Scientist: The target is ribonuclease HII from the Terrabacteria group: MDLYQIEQNLHEQGYLHILGTDEAGRGPMAGPLVAAAVILPENYHLDGLNDSKKTSPKMREKLYDIIKKEAIEVTVEIVPVEVVDRINVYQASKQAMLSCIEKMQSRIDYVLTDAMKLNIDIPCLDIIKGDQKAAAIAAASIIAKVTRDRLMVELDRIYPQYGFKKHKGYVTKYHLEMLAKYGPSPVHRQSFEPVHRITLEQMKLDLDD
The starting minibinder is: DEDSEKRKEKYAKALFSFLVSYPSSGGDPESLEEFFEKYKKIFEKNNFDMELFENLFKTFKRIFFN

Here is the predicted structure of the unmutated complex.
Amino acid sequence: MDLYQIEQNLHEQGYLHILGTDEAGRGPMAGPLVAAAVILPENYHLDGLNDSKKTSPKMREKLYDIIKKEAIEVTVEIVPVEVVDRINVYQASKQAMLSCIEKMQSRIDYVLTDAMKLNIDIPCLDIIKGDQKAAAIAAASIIAKVTRDRLMVELDRIYPQYGFKKHKGYVTKYHLEMLAKYGPSPVHRQSFEPVHRITLEQMKLDLDD
Amino acid sequence: DEDSEKRKEKYAKALFSFLVSYPSSGGDPESLEEFFEKYKKIFEKNNFDMELFENLFKTFKRIFFN
Repeated sequence: MDLYQIEQNLHEQGYLHILGTDEAGRGPMAGPLVAAAVILPENYHLDGLNDSKKTSPKMREKLYDIIKKEAIEVTVEIVPVEVVDRINVYQASKQAMLSCIEKMQSRIDYVLTDAMKLNIDIPCLDIIKGDQKAAAIAAASIIAKVTRDRLMVELDRIYPQYGFKKHKGYVTKYHLEMLAKYGPSPVHRQSFEPVHRITLEQMKLDLDD
Repeated sequence: DEDSEKRKEKYAKALFSFLVSYPSSGGDPESLEEFFEKYKKIFEKNNFDMELFENLFKTFKRIFFN
């Protein structure tokens, strides 16, 4: 599918400022969730965009820098673990996307989301696998992913015992071993099954004393 | 010195949380830079991890204001 076709069609219909939004971090059991929104220039093209299947962090950093420089506007919302636990990961993603939209200084004529229905007064289309089908969503996915990865590197410096630098908070064998060894950190999502199971086991040990 | 390490961890987490919310609270780049310079000396005086402190500010500046 042509990554730029949906936006080209919308431009032909008179929509100039088309916002794409996506999030990173619904799956990990630790760390924040990040949403990003991007408005790209008319007739924009960026080689390598929609290469999210590539595993190179170096390419993602390169794309991040180019998008930040060339986009009309980029907004980011970071949802801390405490909020994810309070409202769940789905609502955290939805609210973060809405916050990215609300923070935009540019006029927004149309909103494209990666499989998230938003209840907003601006024309909006949710696109299944939108980061493979719309350039603005693909750009937002890069911004969100790189931003979240950088935050996990910083959390690794604060909590060096869990391996956040490598696994970015995802459920891995190593992460589960460290969770069992050290217990959850303040940035582990207590609402997620592996984390709250360990918390319950520690409570049982304390009560049996 | 577990209590000292937990205090440093607590302050680092608090700083992380503050920076997460900084733009939404109406903060601007100039005020953030003033905050950085003001607290840098305090953190140095208290033997805080200055590399962590500087990395947090650099990272959040790149996210929100770059």

Colleague: All the structures and outcomes here come from computation, not from experiment.

Scientist: The first candidate pairs A12->I with R62->K. The binder's A12 rests on target I158, while R62 makes a backbone hydrogen bond to target K68 and lies near the like-charged R150. Does this improve binding?

Colleague: No, a regression is predicted, with no reliable placement on the target. Isoleucine may crowd I158, but the swaps can't be judged separately.

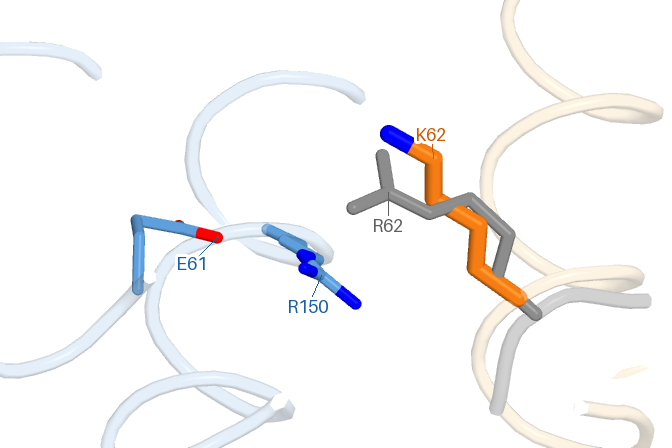
R62->K near target E61 and R150, with the old side chain gray, the new one orange and target residues blue. Each close-up shows one of several predicted models, with close polar atoms joined by dashes; the text counts only contacts that most of the models share.

Scientist: Would E9->K, S24->N and R62->Y compromise the hold? E9 sits against target Y159, S24 grazes E77, and R62 is beside R150.

Colleague: Yes, the predicted hold weakens. K9 only skims the target, N24 hydrogen-bonds to E77, and Y62 lies against Y64 and R150 with a hydrogen bond to D65. Those added contacts don't explain the loss.

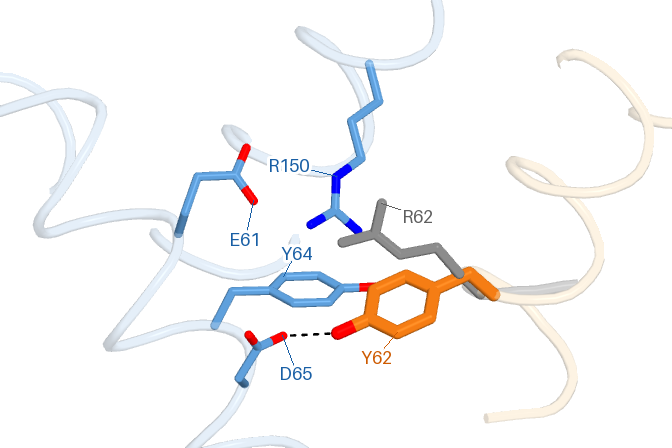
R62->Y with target E61, Y64, D65 and R150.

Scientist: N55, in the binder's third helix, brushes target E154 and R157. Does N55->L sacrifice binding strength?

Colleague: Yes, predicted strength falls sharply, and no dependable pose emerges. Leucine's side chain can't hydrogen-bond, so it may suit these charged neighbors poorly.

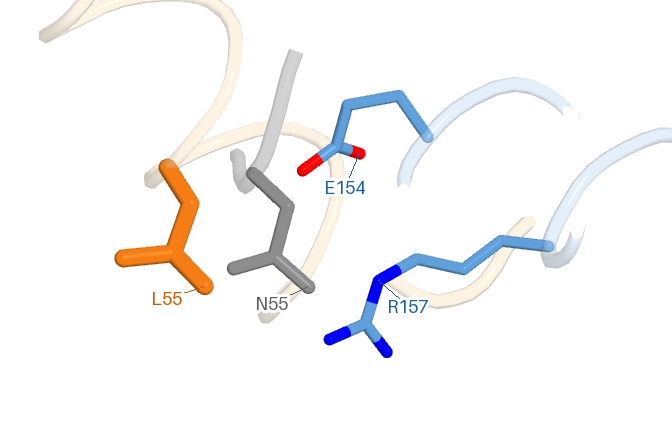
N55->L overlaid on the parent's pose, with target E154 and R157.

Scientist: Are E51->D and N66->D together an improvement? E51 just reaches target R157, and N66 just reaches K68.

Colleague: No, predicted binding is about the same. The shorter D51 has no lasting contact and D66 still only grazes K68, so both seem peripheral here.

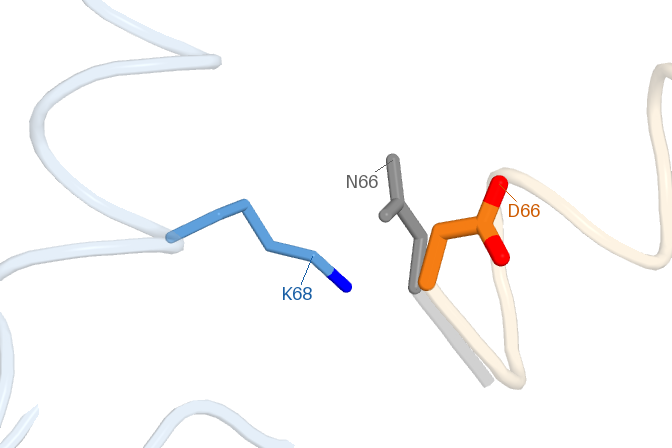
N66->D beside target K68.

Scientist: V20, in the binder's first helix, nestles against target I78 and P80. Would V20->R loosen the hold?

Colleague: Yes, severely in the prediction, leaving the binder without a trustworthy placement. A long, charged side chain probably fits badly on that nonpolar patch.

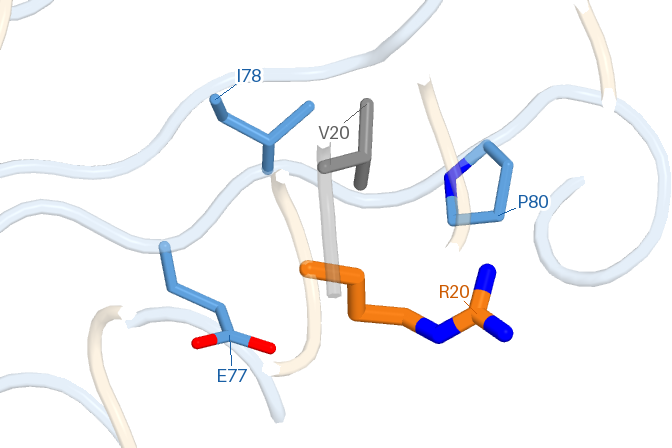
V20->R with target E77, I78 and P80.

Scientist: Do E51->G and F64->N cost strength? E51 is at the edge of target R157, and F64 leans on I78.

Colleague: Yes, predicted strength drops. Neither new residue keeps a steady contact. Losing the ring against I78 could be responsible, though glycine may also destabilize the helix.

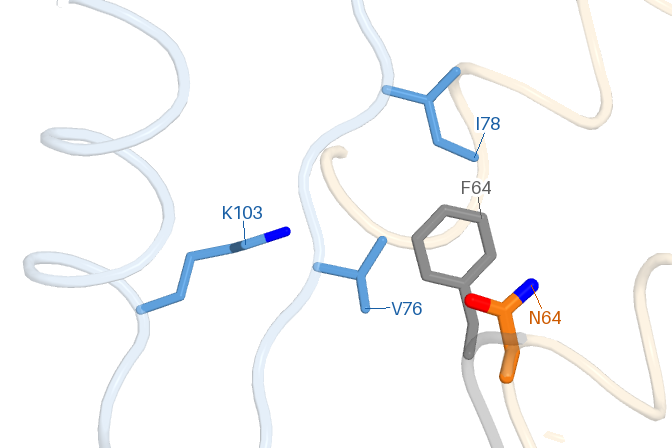
F64->N with target V76, I78 and K103.

Scientist: F16 lies against target L151, L155 and I158. Does F16->Y bind better?

Colleague: No, the model shows a large regression and no convincing pose. Tyrosine adds just a hydroxyl, but burying it among greasy side chains without a partner is probably costly.

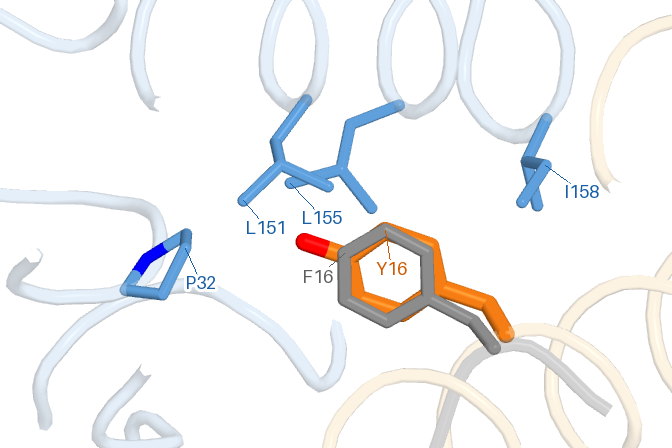
F16->Y among target P32, L151, L155 and I158.

Scientist: Would E51->Q compromise the hold, given E51's light touch on target R157?

Colleague: Unlikely; the predicted hold stays about the same. Q51 makes no regular contact, suggesting the charge matters little in this pose. The parent sequence is still the starting one.

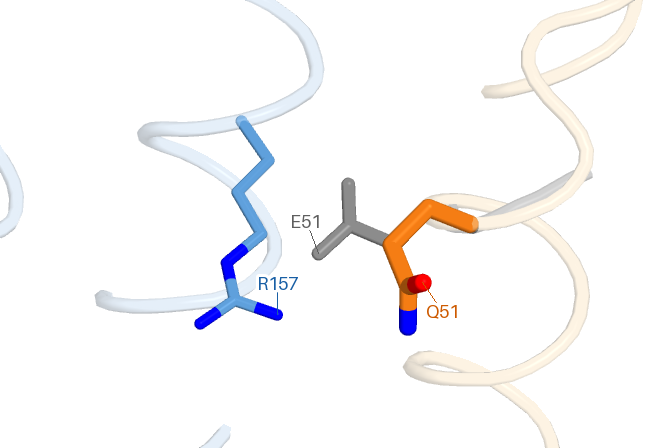
E51->Q near target R157.

Scientist: L52 presses on target R157 and I158. Does L52->I give up strength?

Colleague: No, predicted strength improves, and this becomes the parent sequence. I52 touches the same residues, so the contacts don't explain the gain; its branching may simply fit better.

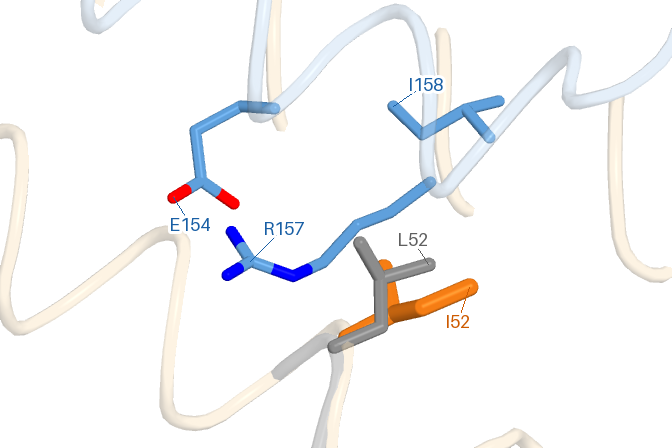
L52->I with target E154, R157 and I158.

Scientist: Next come I52->V, L56->F and R62->M. I52 meets target R157 and I158, L56 meets E154, and R62 remains near R150. Is that an improvement?

Colleague: No, it is predicted to be far worse, with no reliable pose. Shrinking one side chain while enlarging its neighbor on the helix might spoil the packing, but no swap is isolated.

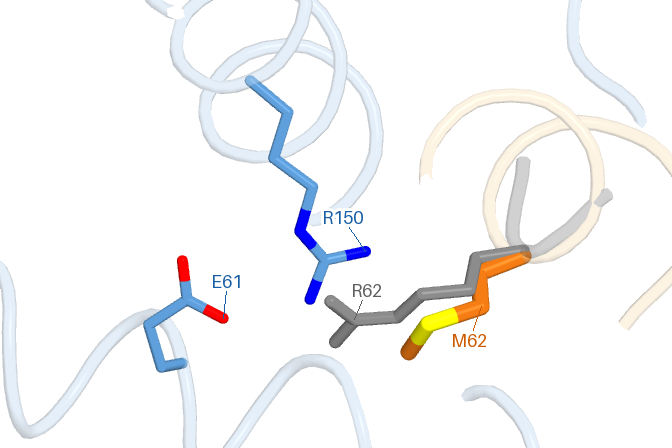
R62->M overlaid on the parent's pose, with target E61 and R150.

Scientist: Would V20->W, N55->K and T59->D weaken the hold? In this parent, V20 contacts target I78, N55 contacts R157, and T59 lies against R150 and E154, hydrogen-bonding to the latter.

Colleague: Yes, the modelled hold suffers badly and the placement becomes uncertain. Tryptophan may be too bulky, K55 could repel R157, and D59 could repel E154. Any of these might contribute.

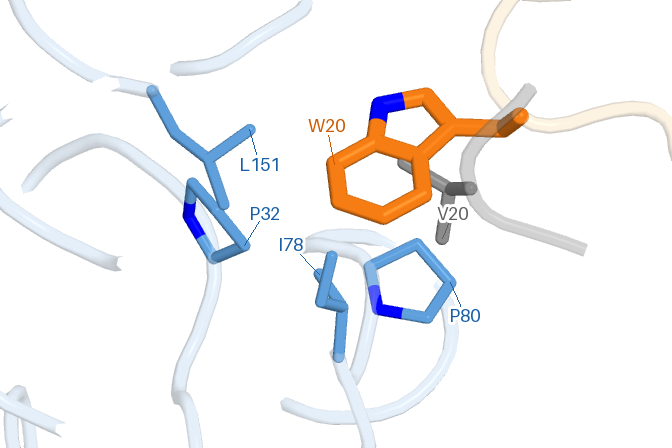
V20->W overlaid on the parent's pose, with target P32, I78, P80 and L151.

Scientist: Do A12->V, F60->G and R62->L sacrifice strength? A12 sits on target I158, F60 on L151, and R62 close to R150.

Colleague: Yes, heavily by prediction, and no credible pose remains. Glycine removes a ring from the hydrophobic contact surface and favors helix poorly, making it a suspect, though the other swaps may share the blame.

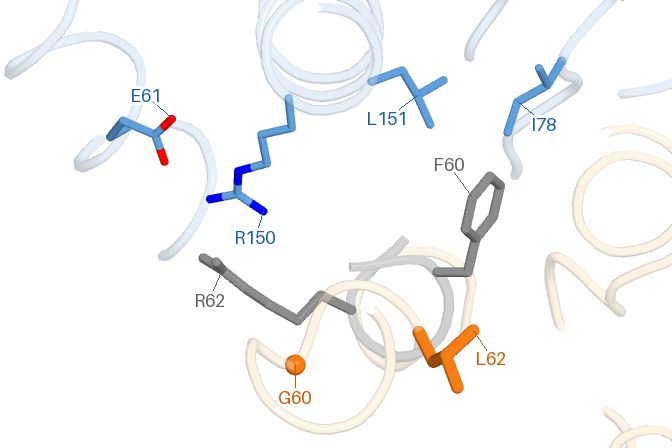
R62->L and F60->G with target E61, I78, R150 and L151.

Scientist: I63 touches target T147 and L151 and makes a backbone hydrogen bond to K68. Does I63->L improve matters?

Colleague: No, a regression is predicted. L63 retains all those contacts, so any explanation is tentative; isoleucine's shape may suit the site better.

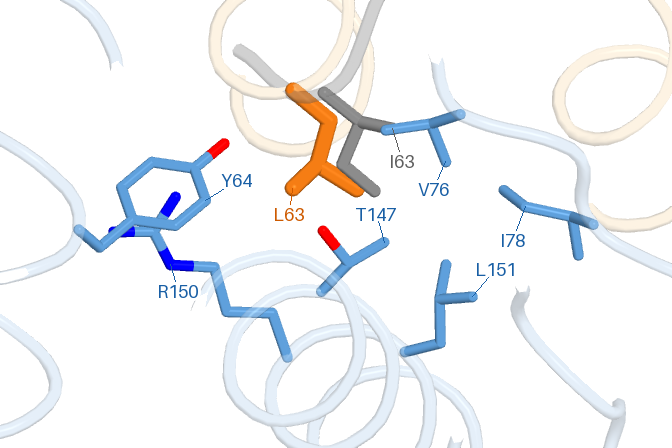
I63->L with target Y64, V76, I78, T147, R150 and L151.

Scientist: Would L19->A with F64->Y compromise the hold? L19 has no steady target contact, and F64 rests on target I78.

Colleague: Unlikely; the predicted hold tightens, and both swaps enter the parent sequence. A19 stays clear of the target, and Y64 only brushes K68 and I78. The binder's R62 now packs against R150, while I52 loses R157 and I158. These changes don't clearly explain the gain or say which swap supplies it.

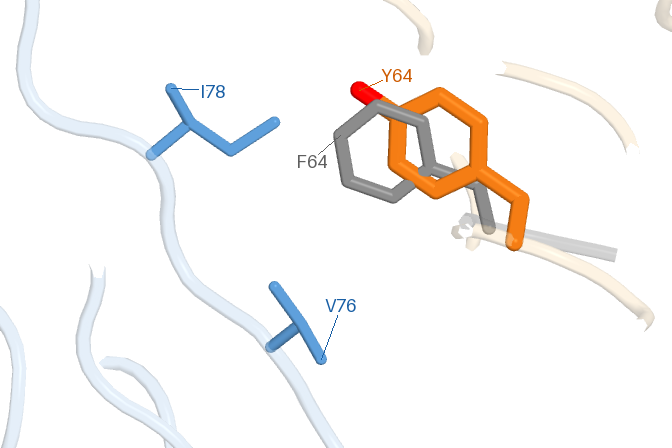
F64->Y with target V76 and I78.

Scientist: The binder's P23 has no regular contact with the target. Does P23->T cost strength?

Colleague: Yes, a great deal of predicted strength, with no dependable placement. Contacts offer no explanation, but proline may shape the end of the first helix in a way the interface needs.

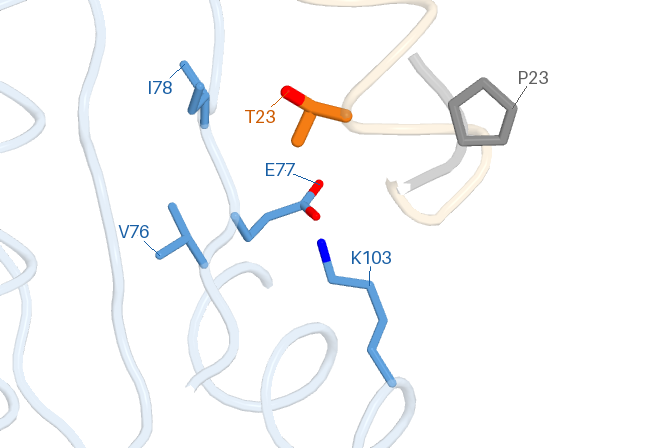
P23->T overlaid on the parent's pose, with target V76, E77, I78 and K103.

Scientist: Consider E9->K, T59->I and R62->D. E9 lies on target Y159, and T59 touches R150 and hydrogen-bonds to E154. R62 presses against the like-charged R150, with a backbone hydrogen bond to target Y64. Is this candidate better?

Colleague: Yes, an improvement is predicted, and all three swaps are kept. D62 forms a salt bridge with R150 and a backbone hydrogen bond to K68. I59 packs against R150 and L151, while K9 skims R157, I158 and P160. The pose shifts: the binder's E51 gains a salt bridge to R157 and F16 gains contact with I158, but K13 leaves E82 and V187, and N55 leaves R157. Turning repulsion into attraction at R150 plausibly helps, as may the extra nonpolar packing, though no swap is tested alone.

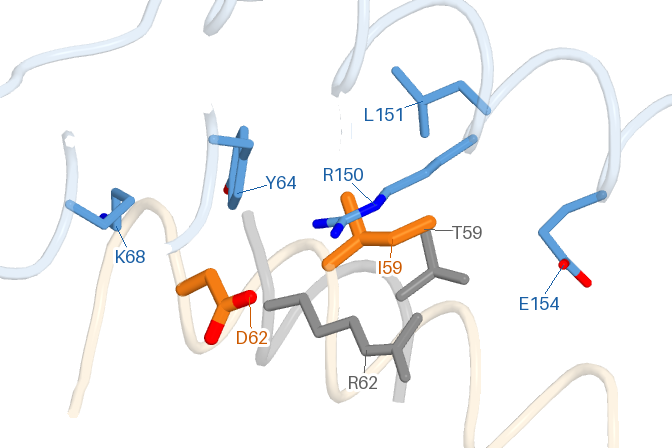
R62->D and T59->I with target Y64, K68, R150, L151 and E154.

Scientist: Which design is best overall?

Colleague: That last candidate, predicted to bind far better than the start and with a confidently modelled interface. It carries E9->K, L19->A, L52->I, T59->I, R62->D and F64->Y: DEDSEKRKKKYAKALFSFAVSYPSSGGDPESLEEFFEKYKKIFEKNNFDMEIFENLFKIFKDIYFN

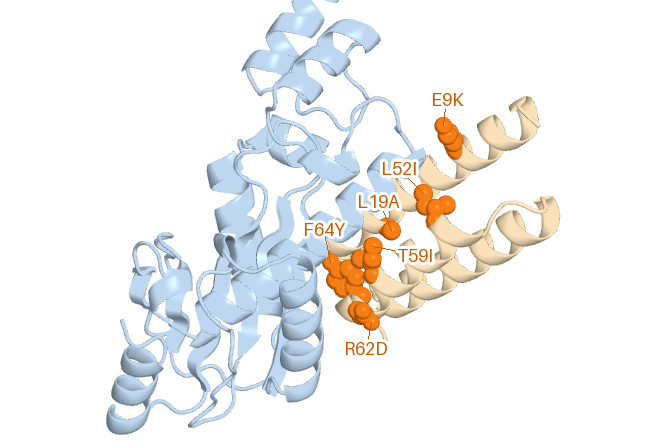
The final complex, with the target pale blue, the binder pale orange and side chains that differ from the start as orange spheres.

Scientist: So what does this target want from a binder?

Colleague: The predictions favor a hydrophobic center with matched polar edges. At the center, binder F16 covers target L151, L155 and I158, and F60 covers I78 and L151. Compact V20 meets I78 and P80, and small A12 meets I158. Isoleucines suit binder position 52 against R157 and I158, 59 against R150 and L151, and 63 against V76. Around these, acidic D62 and E51 pair with target R150 and R157, although E51 was replaceable in the starting pose. Binder N55 hydrogen-bonds to E154, with L56 packed alongside.

The predictions argue against a hydroxyl on the binder's F16, arginine at 20, leucine at 55 or 63, and threonine in place of P23. Enlarging A12 or stripping the rings from 60 or 64 also looks risky, though those swaps appear only in combinations.